# Mutating a nanobody against a PRC-barrel protein

The target, a PRC-barrel domain-containing protein from Pseudomonadota: MSDMARENHGDLIASDRVEGTTVYNRQGERLGHISNFMVDKRSGQVRYAVLSFGGFLGMGSDHYPLPWSMLNYDTEKGGYVVDLAKDILDQAPRHLPDERPDYDDAYGRSVFHYYGLIYPW

The starting nanobody (VHH): QVQLQESGGGLVQAGGSLRLSCAASGRTSGLVSMGWFRQAPGKEREFVAAVSLLTGETYYADSVKGRFTISRDNAKNTVFLQMNSLKPEDTAVYYCAGRFPSRSDSYLFYFDYWGKGTQVTVSS

Computed backbone of the complex, before any changes:
């Protein structure tokens, strides 16, 4: 796969280039990686980036839906940065990778409100 | 424990402007949003504006859209409310509020910390 991650000047990025991308906290520590997106079927808008965080050597990690607006791409790190204090993920909405809940409006409100955001849909 | 200190209230003529400030101190690292509510005498407290400390996204009550602007200075844990085109119906005590992470379905009713309030009076 050709590596274009150095710089993306267009308005679009391929979804397979975002999956697996490392996520860092504000201090530059690695939290985990993007597992997948949750995309609105009608509008095509990405609602969530799903963070794979926790565990050891691929065991015990959970999926943490993050409202997409929380992620900022950092070209020097080649990954996303989230502005999260150390403890915020401790009680955050999460699920096992193979036990995905319905991402209905009630679940979405709980996720967005957890991060101090109003659920727009 | 978080403490919120408002400033900038006062008396202003209709059509005028005021800028409110709210400084947060104490254990502020867990705050995810800050905002402003107001309460006129004999009325229930109502939402005015909020800003996410994680994304910078802003939210406004319909009654103030286009006239009020919320902003933040994360370096000092301070939020501001710029109030333009003030009307007599904006007269109220304005409270700064802070929200920690919560899994509640209701955004507006789960602010955990509140300032003492600052009076804004808009004369006709």
């Amino acid at each position: 796969m050709s590596d274009m991650a150095r710089e993306n000047h267009g308005d679009l990025i391929a979804s397979d280039r975002v999956e697996g991308t490392t996520v860092y906290n504000r201090q530059g520590e690695r939290l985990g990686h993007i597992s997948n997106f949750m995309v609105d079927k009608r509008s095509g808008q990405v609602r969530y980036a799903v963070l794979s965080f926790g565990g050891f050597l691929g065991m015990g990690s959970d999926h943490y839906p993050l409202p997409w607006s929380m992620l900022n791409y950092d070209t020097e790190k080649g990954g996303y940065v989230v502005d999260l204090a150390k403890d915020i993920l401790d009680q955050a909405p999460r699920h096992l990778p193979d036990e995905r809940p319905d991402y209905d409006d009630a679940y979405g409100r709980s996720v967005f409100h957890y991060y101090g955001l109003i659920y727009p849909w | 424990q978080v403490q919120l200190q408002e400033s900038g209230g006062g008396l202003v003529q209709a059509g005028g402007s005021l800028r409110l400030s709210c400084a947060a101190s104490g254990r502020t690292s867990g705050l995810v949003s800050m905002g402003w509510f107001r309460q006129a005498p004999g009325k229930e407290r109502e939402f005015v504006a909020a800003v996410s400390l994680l994304t910078g996204e802003t939210y406004y009550a319909d009654s103030v859209k286009g006239r009020f602007t919320i902003s933040r200075d994360n370096a000092k844990n301070t939020v501001f409310l710029q109030m333009n085109s003030l009307k007599p119906e904006d007269t109220a005590v304005y409270y700064c509020a802070g929200r920690f992470p919560s899994r509640s379905d209701s955004y507006l009713f789960y602010f955990d910390y509140w300032g003492k309030g600052t009076q804004v009076t808009v004369s006709s």

The site centres on target residues His113, Tyr114 and Tyr115, in a helix, and Gly116, Leu117 and Ile118, in the loop that follows. This stretch offers both packing surfaces and backbone groups for hydrogen bonds. Target Ser69, Met70, Leu84, Ile88 and Pro93 extend the largely nonpolar patch.

All structures and binding outcomes here are computed, and none is measured. Numbering is sequential along each chain, without an antibody scheme. Each round mutates the parent, meaning the best design so far.

## Round 1

What does L54F, in CDR2, do to binding?

It is expected to reduce affinity sharply. In the parent, Leu54 rests against target Leu84 and Tyr115, whereas the variant has no reliable binding pose. Phenylalanine is also hydrophobic, so its larger, flatter shape is the likely problem. The parent stays.

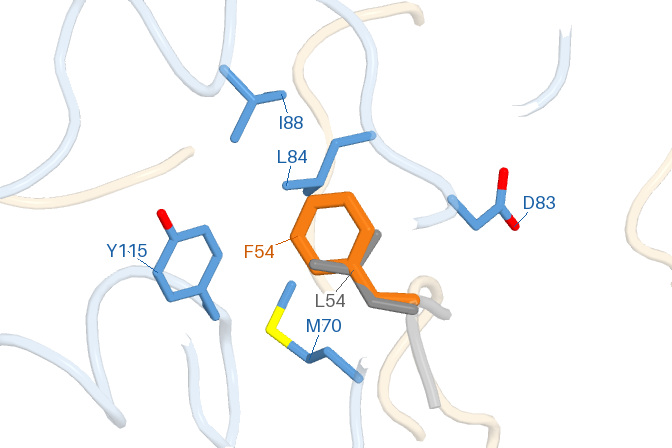
L54F is shown near target Leu84 and Tyr115, with the old side chain gray, the new one orange and target residues blue. Each close-up shows one of several predicted models, with close polar atoms joined by dashes; the text goes by what most predictions agree on, which may be fewer bonds.

## Round 2

How does S52Y, also in CDR2, fare?

Predicted affinity is much lower, and the mutation is dropped. The binder's Ser52 only grazes target Tyr115, Gly116 and Leu117. With tyrosine, no convincing complex emerges, which suggests too little room for a ring.

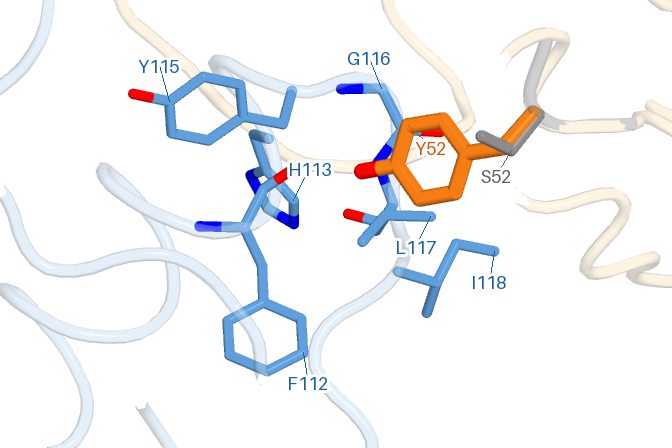
S52Y is overlaid on the parent's pose beside target Tyr115, Gly116 and Leu117.

## Round 3

What follows from combining V32M in CDR1 with R103W and Y107Q in CDR3?

The trio is expected to reduce affinity and is not kept. Binder Trp103 adds target Ala92 to the arginine's contacts with Pro93 and Tyr114, while binder Met32 keeps target Tyr115 but loses Gly116. The parent's Tyr107 lies against target His113 and Gly116 to Ile118, hydrogen-bonding to the Gly116 backbone; glutamine merely brushes His113 and Ile118.

A backbone hydrogen bond between binder Ser102 and target Tyr114 also goes. The losses seem to outweigh the new packing, though no single mutation can be blamed.

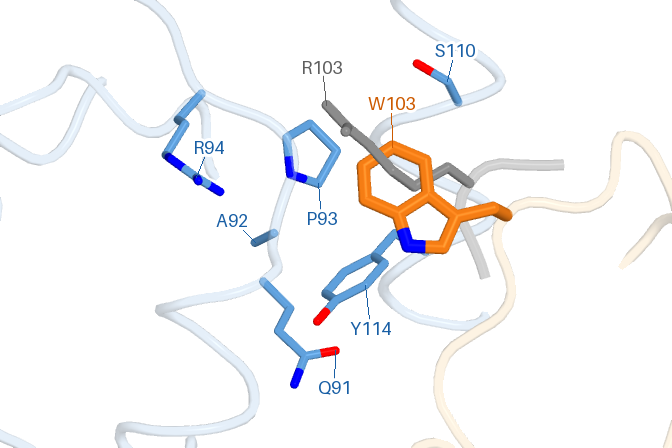
R103W is shown with target Ala92, Pro93 and Tyr114.

## Round 4

What is the effect of L53P in CDR2?

Predicted affinity falls steeply, so leucine stays. Binder Leu53 hardly reaches target Asp83, yet the proline variant cannot be placed with confidence. Proline restricts the backbone and lacks an amide hydrogen, so it may distort the loop that presents the neighbouring residues.

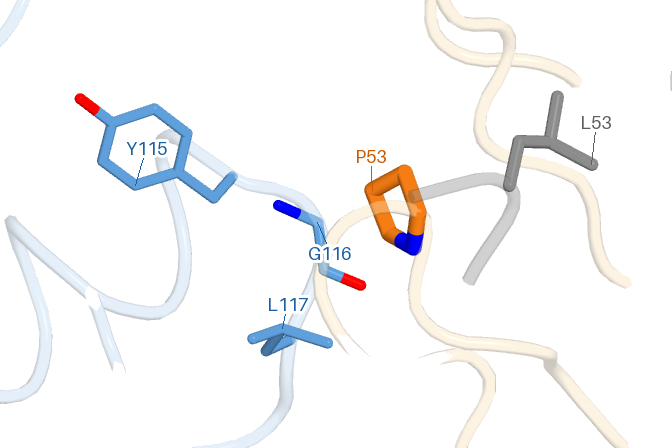
L53P is overlaid on the parent's pose near target Tyr115, Gly116 and Leu117.

## Round 5

How do S29R, Y59F and P101H, one in each CDR, act together?

They are expected to reduce affinity greatly and are discarded. In the parent, Ser29 skims target Ala85, Pro101 sits against target Ile88 and Tyr114, and Tyr59 meets target Leu117 and Ile118, hydrogen-bonding to the latter's backbone. The variant has no dependable pose. Losing the tyrosine hydroxyl or the compact proline could matter, but the effects cannot be separated.

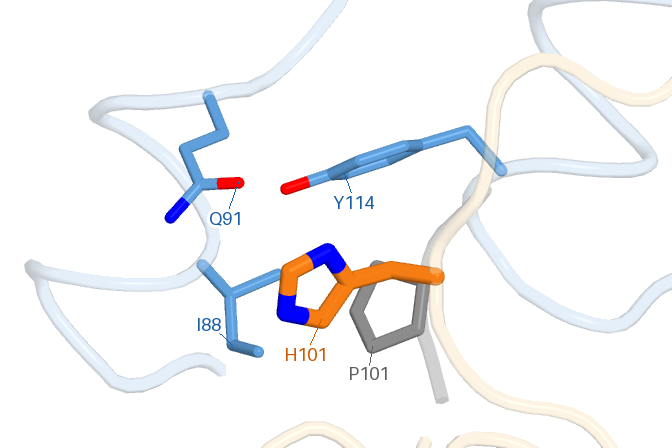
P101H is shown with target Ile88, Gln91 and Tyr114.

## Round 6

What happens with R103L and Y107S in CDR3?

Predicted affinity is about the same, and the parent is retained. Binder Leu103 covers target Pro93 and Tyr114 as arginine does. Binder Ser107 gives up the tyrosine's contacts, and a few others disappear elsewhere, but binder Leu108 now meets target Ile118. That may compensate, and Tyr107 appears less essential than its contacts imply.

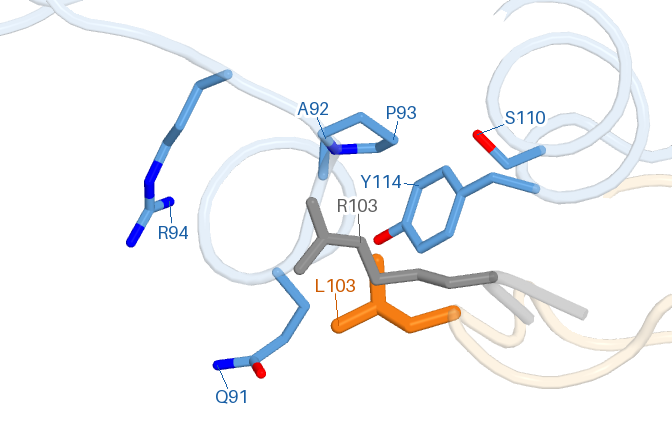
R103L is shown with target Pro93 and Tyr114.

## Round 7

What does R99H in CDR3 do?

It gives a far lower predicted affinity, so arginine remains. Binder Arg99 leans on target His113 and hydrogen-bonds to its backbone. The histidine variant finds no reliable pose, plausibly because the shorter side chain cannot span that distance.

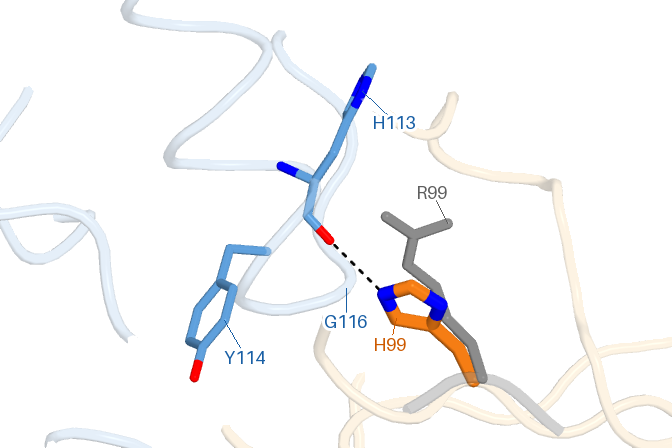
R99H is shown with target His113, Tyr114 and Gly116.

## Round 8

How does the design respond to S52R in CDR2?

A large reduction in affinity is expected, and the parent stands. Serine's light contact with target Tyr115 to Leu117 gives way to an uncertain pose. Arginine and tyrosine differ in chemistry but fare alike here, pointing to bulk as the shared difficulty.

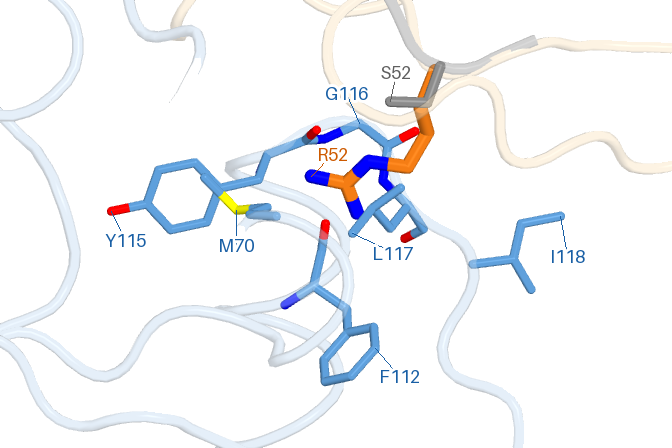
S52R is overlaid on the parent's pose beside target Tyr115, Gly116 and Leu117.

## Round 9

What comes of S33T in CDR1, S52N in CDR2 and F100L in CDR3?

Predicted affinity is higher, and this variant becomes the parent. Where serine only grazes the target, binder Asn52 hydrogen-bonds to the backbones of target Tyr115 and Gly116 and nestles against Leu117. Binder Thr33 still just brushes target Gly116, and position 100 makes no lasting contact before or after.

Binder Val32 and Tyr59 lose their packing with target Gly116 and Leu117, respectively. Asparagine's compact amide is the most visible explanation for the gain, although it is never tested alone.

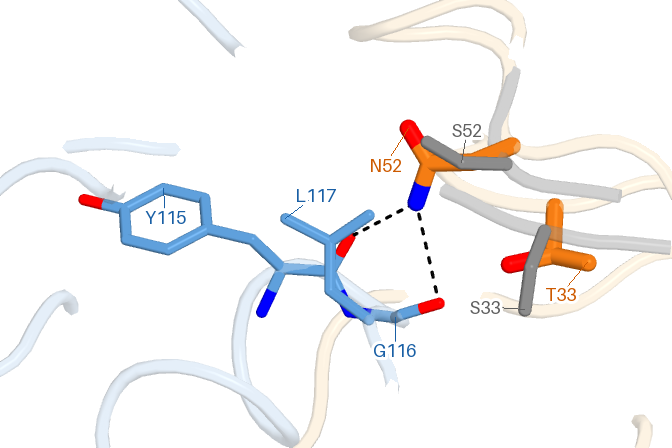
S52N and S33T are shown with target Tyr115, Gly116 and Leu117.

## Round 10

How does G30V in CDR1 fare alongside N52H and L54D in CDR2?

The set is expected to reduce affinity markedly and is left behind. No trustworthy pose remains. The parent's Gly30 scarcely meets target Ile88, so suspicion falls more on CDR2: histidine may disrupt the hydrogen bonds of binder Asn52, and aspartate brings a charge where leucine lies against target Leu84 and Tyr115.

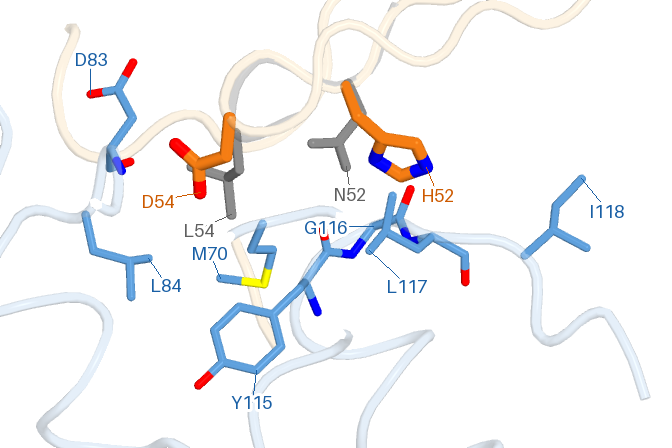
N52H and L54D are overlaid on the parent's pose near target Leu84, Tyr115 and Gly116.

## Round 11

What do two arginines, Y59R in CDR2 and L108R in CDR3, bring?

Predicted affinity is much lower, and neither is kept. Binder Arg59 still touches target Ile118. However, the parent's Leu108 now covers target His113, Gly116 and Ile118, and arginine holds none of these. The pose shifts, and binder Arg99 loses its hydrogen bond to target His113. Charged side chains probably suit this nonpolar patch poorly.

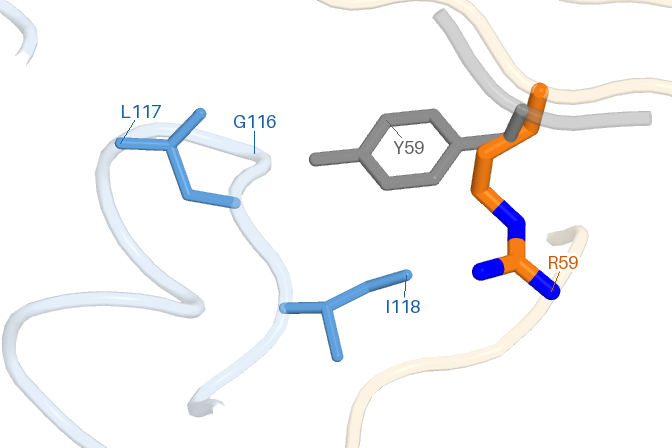
Y59R is shown with target Gly116, Leu117 and Ile118.

## Round 12

What results from N52M and E57F in CDR2?

The pair is expected to reduce affinity strongly, leaving the parent in place. Binder Met52 lies against target Gly116 and Leu117 but cannot reproduce asparagine's hydrogen bonds. Binder Phe57 settles on target Ser69, which glutamate only skims.

Elsewhere, binder Arg103 and Ser106 gain contacts, while framework Lys76 loses its packing with target Asp83. The added contacts apparently cannot make up for these losses.

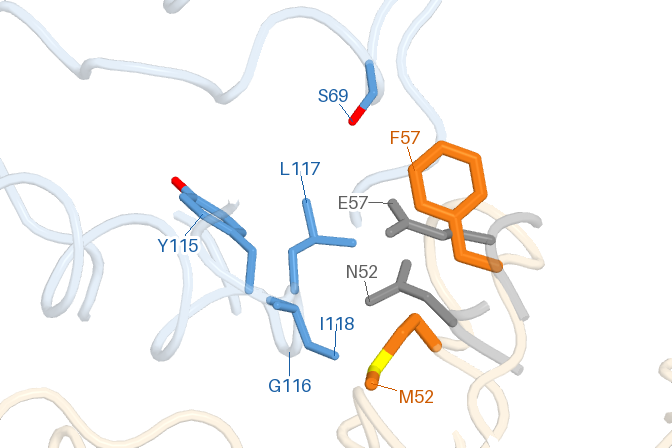
N52M and E57F are shown with target Ser69, Gly116 and Leu117.

## Round 13

What does G30I in CDR1 change?

It is expected to enhance affinity and is carried forward. Glycine lightly touches target Ile88, and isoleucine reaches Asp87 too, still only lightly. Such faint contacts do not explain the gain well; extra nonpolar surface or a less flexible loop might contribute.

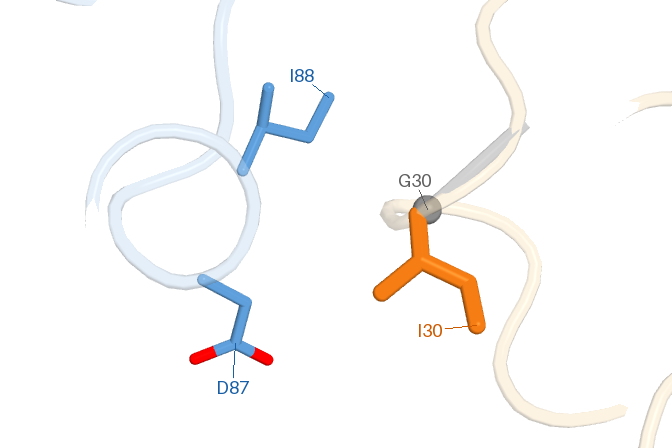
G30I is shown with target Asp87 and Ile88.

## Round 14

How do the charge changes D105K and Y110E in CDR3 play out?

Predicted affinity is higher, making this the new parent. Binder Asp105 grazes target His113, but Lys105 has no persistent contact, nor does either residue at binder position 110. Binder Leu54 gains packing with target Met70. Direct contacts at the mutated positions offer no explanation, so the effect may be indirect.

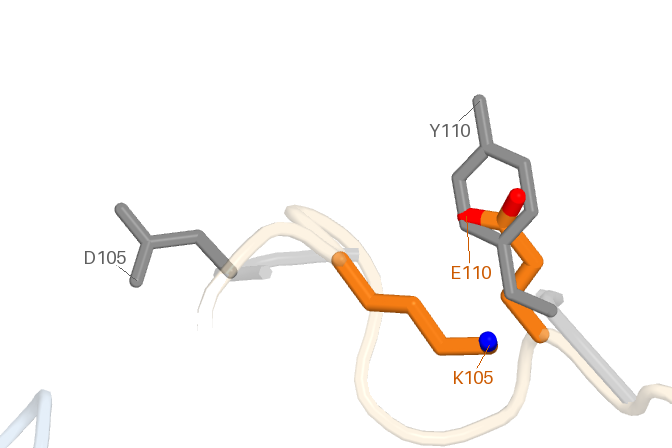
D105K and Y110E are shown with the earlier binder overlaid on the new pose and no target residue close enough to draw.

## Round 15

What does Y107S in CDR3 do on its own?

Predicted affinity is essentially unchanged, and the parent is kept. In this parent Tyr107 no longer holds a stable contact with the target, and serine makes none either, consistent with the tolerance seen in round 6.

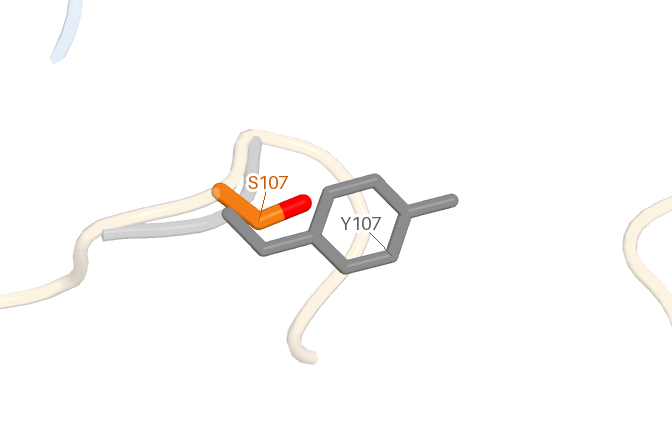
Y107S is shown with no target residue close enough to draw.

## The final design

The best design comes from round 14 and carries G30I, S33T, S52N, F100L, D105K and Y110E. Its predicted affinity is far higher than the starting nanobody's, and its interface is modelled with confidence.

Its sequence: QVQLQESGGGLVQAGGSLRLSCAASGRTSILVTMGWFRQAPGKEREFVAAVNLLTGETYYADSVKGRFTISRDNAKNTVFLQMNSLKPEDTAVYYCAGRLPSRSKSYLFEFDYWGKGTQVTVSS

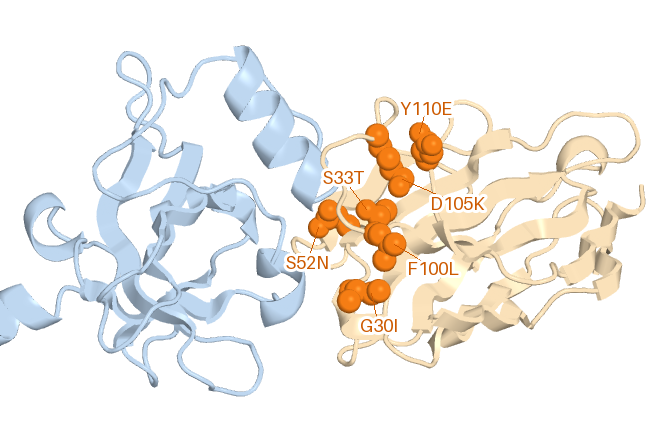
The final complex is shown with the target pale blue, the binder pale orange and side chains that differ from the start as orange spheres.

## What this target wants

The predictions favor hydrogen bonds to the target backbone between His113 and Gly116, made by side chains of suitable length: a compact asparagine at binder position 52 and a long arginine at 99.

Around these, they favor mostly nonpolar packing. Binder Leu54 meets target Met70, Leu84 and Tyr115, and binder Leu108 covers target His113 and Gly116 to Ile118. The binder's Val32, Thr55, Tyr59 and Pro101 complete the patch, and isoleucine is preferred to glycine at 30.

In the final model, binder Arg27 and Lys76 also form salt bridges with target Asp87 and Asp83, respectively, although neither is tested by mutation and Lys76 lies near the like-charged target Arg26. Binder Arg103 hydrogen-bonds to the backbone of target Gln91 and Ala92, though an earlier variant tolerates leucine there. Position 107 accepts serine.

The predictions argue against bulky residues at binder position 52, proline at 53, phenylalanine at 54 and histidine at 99. Less certainly, since the evidence comes from combined mutations, they also disfavor aspartate at 54 and arginines at 59 and 108.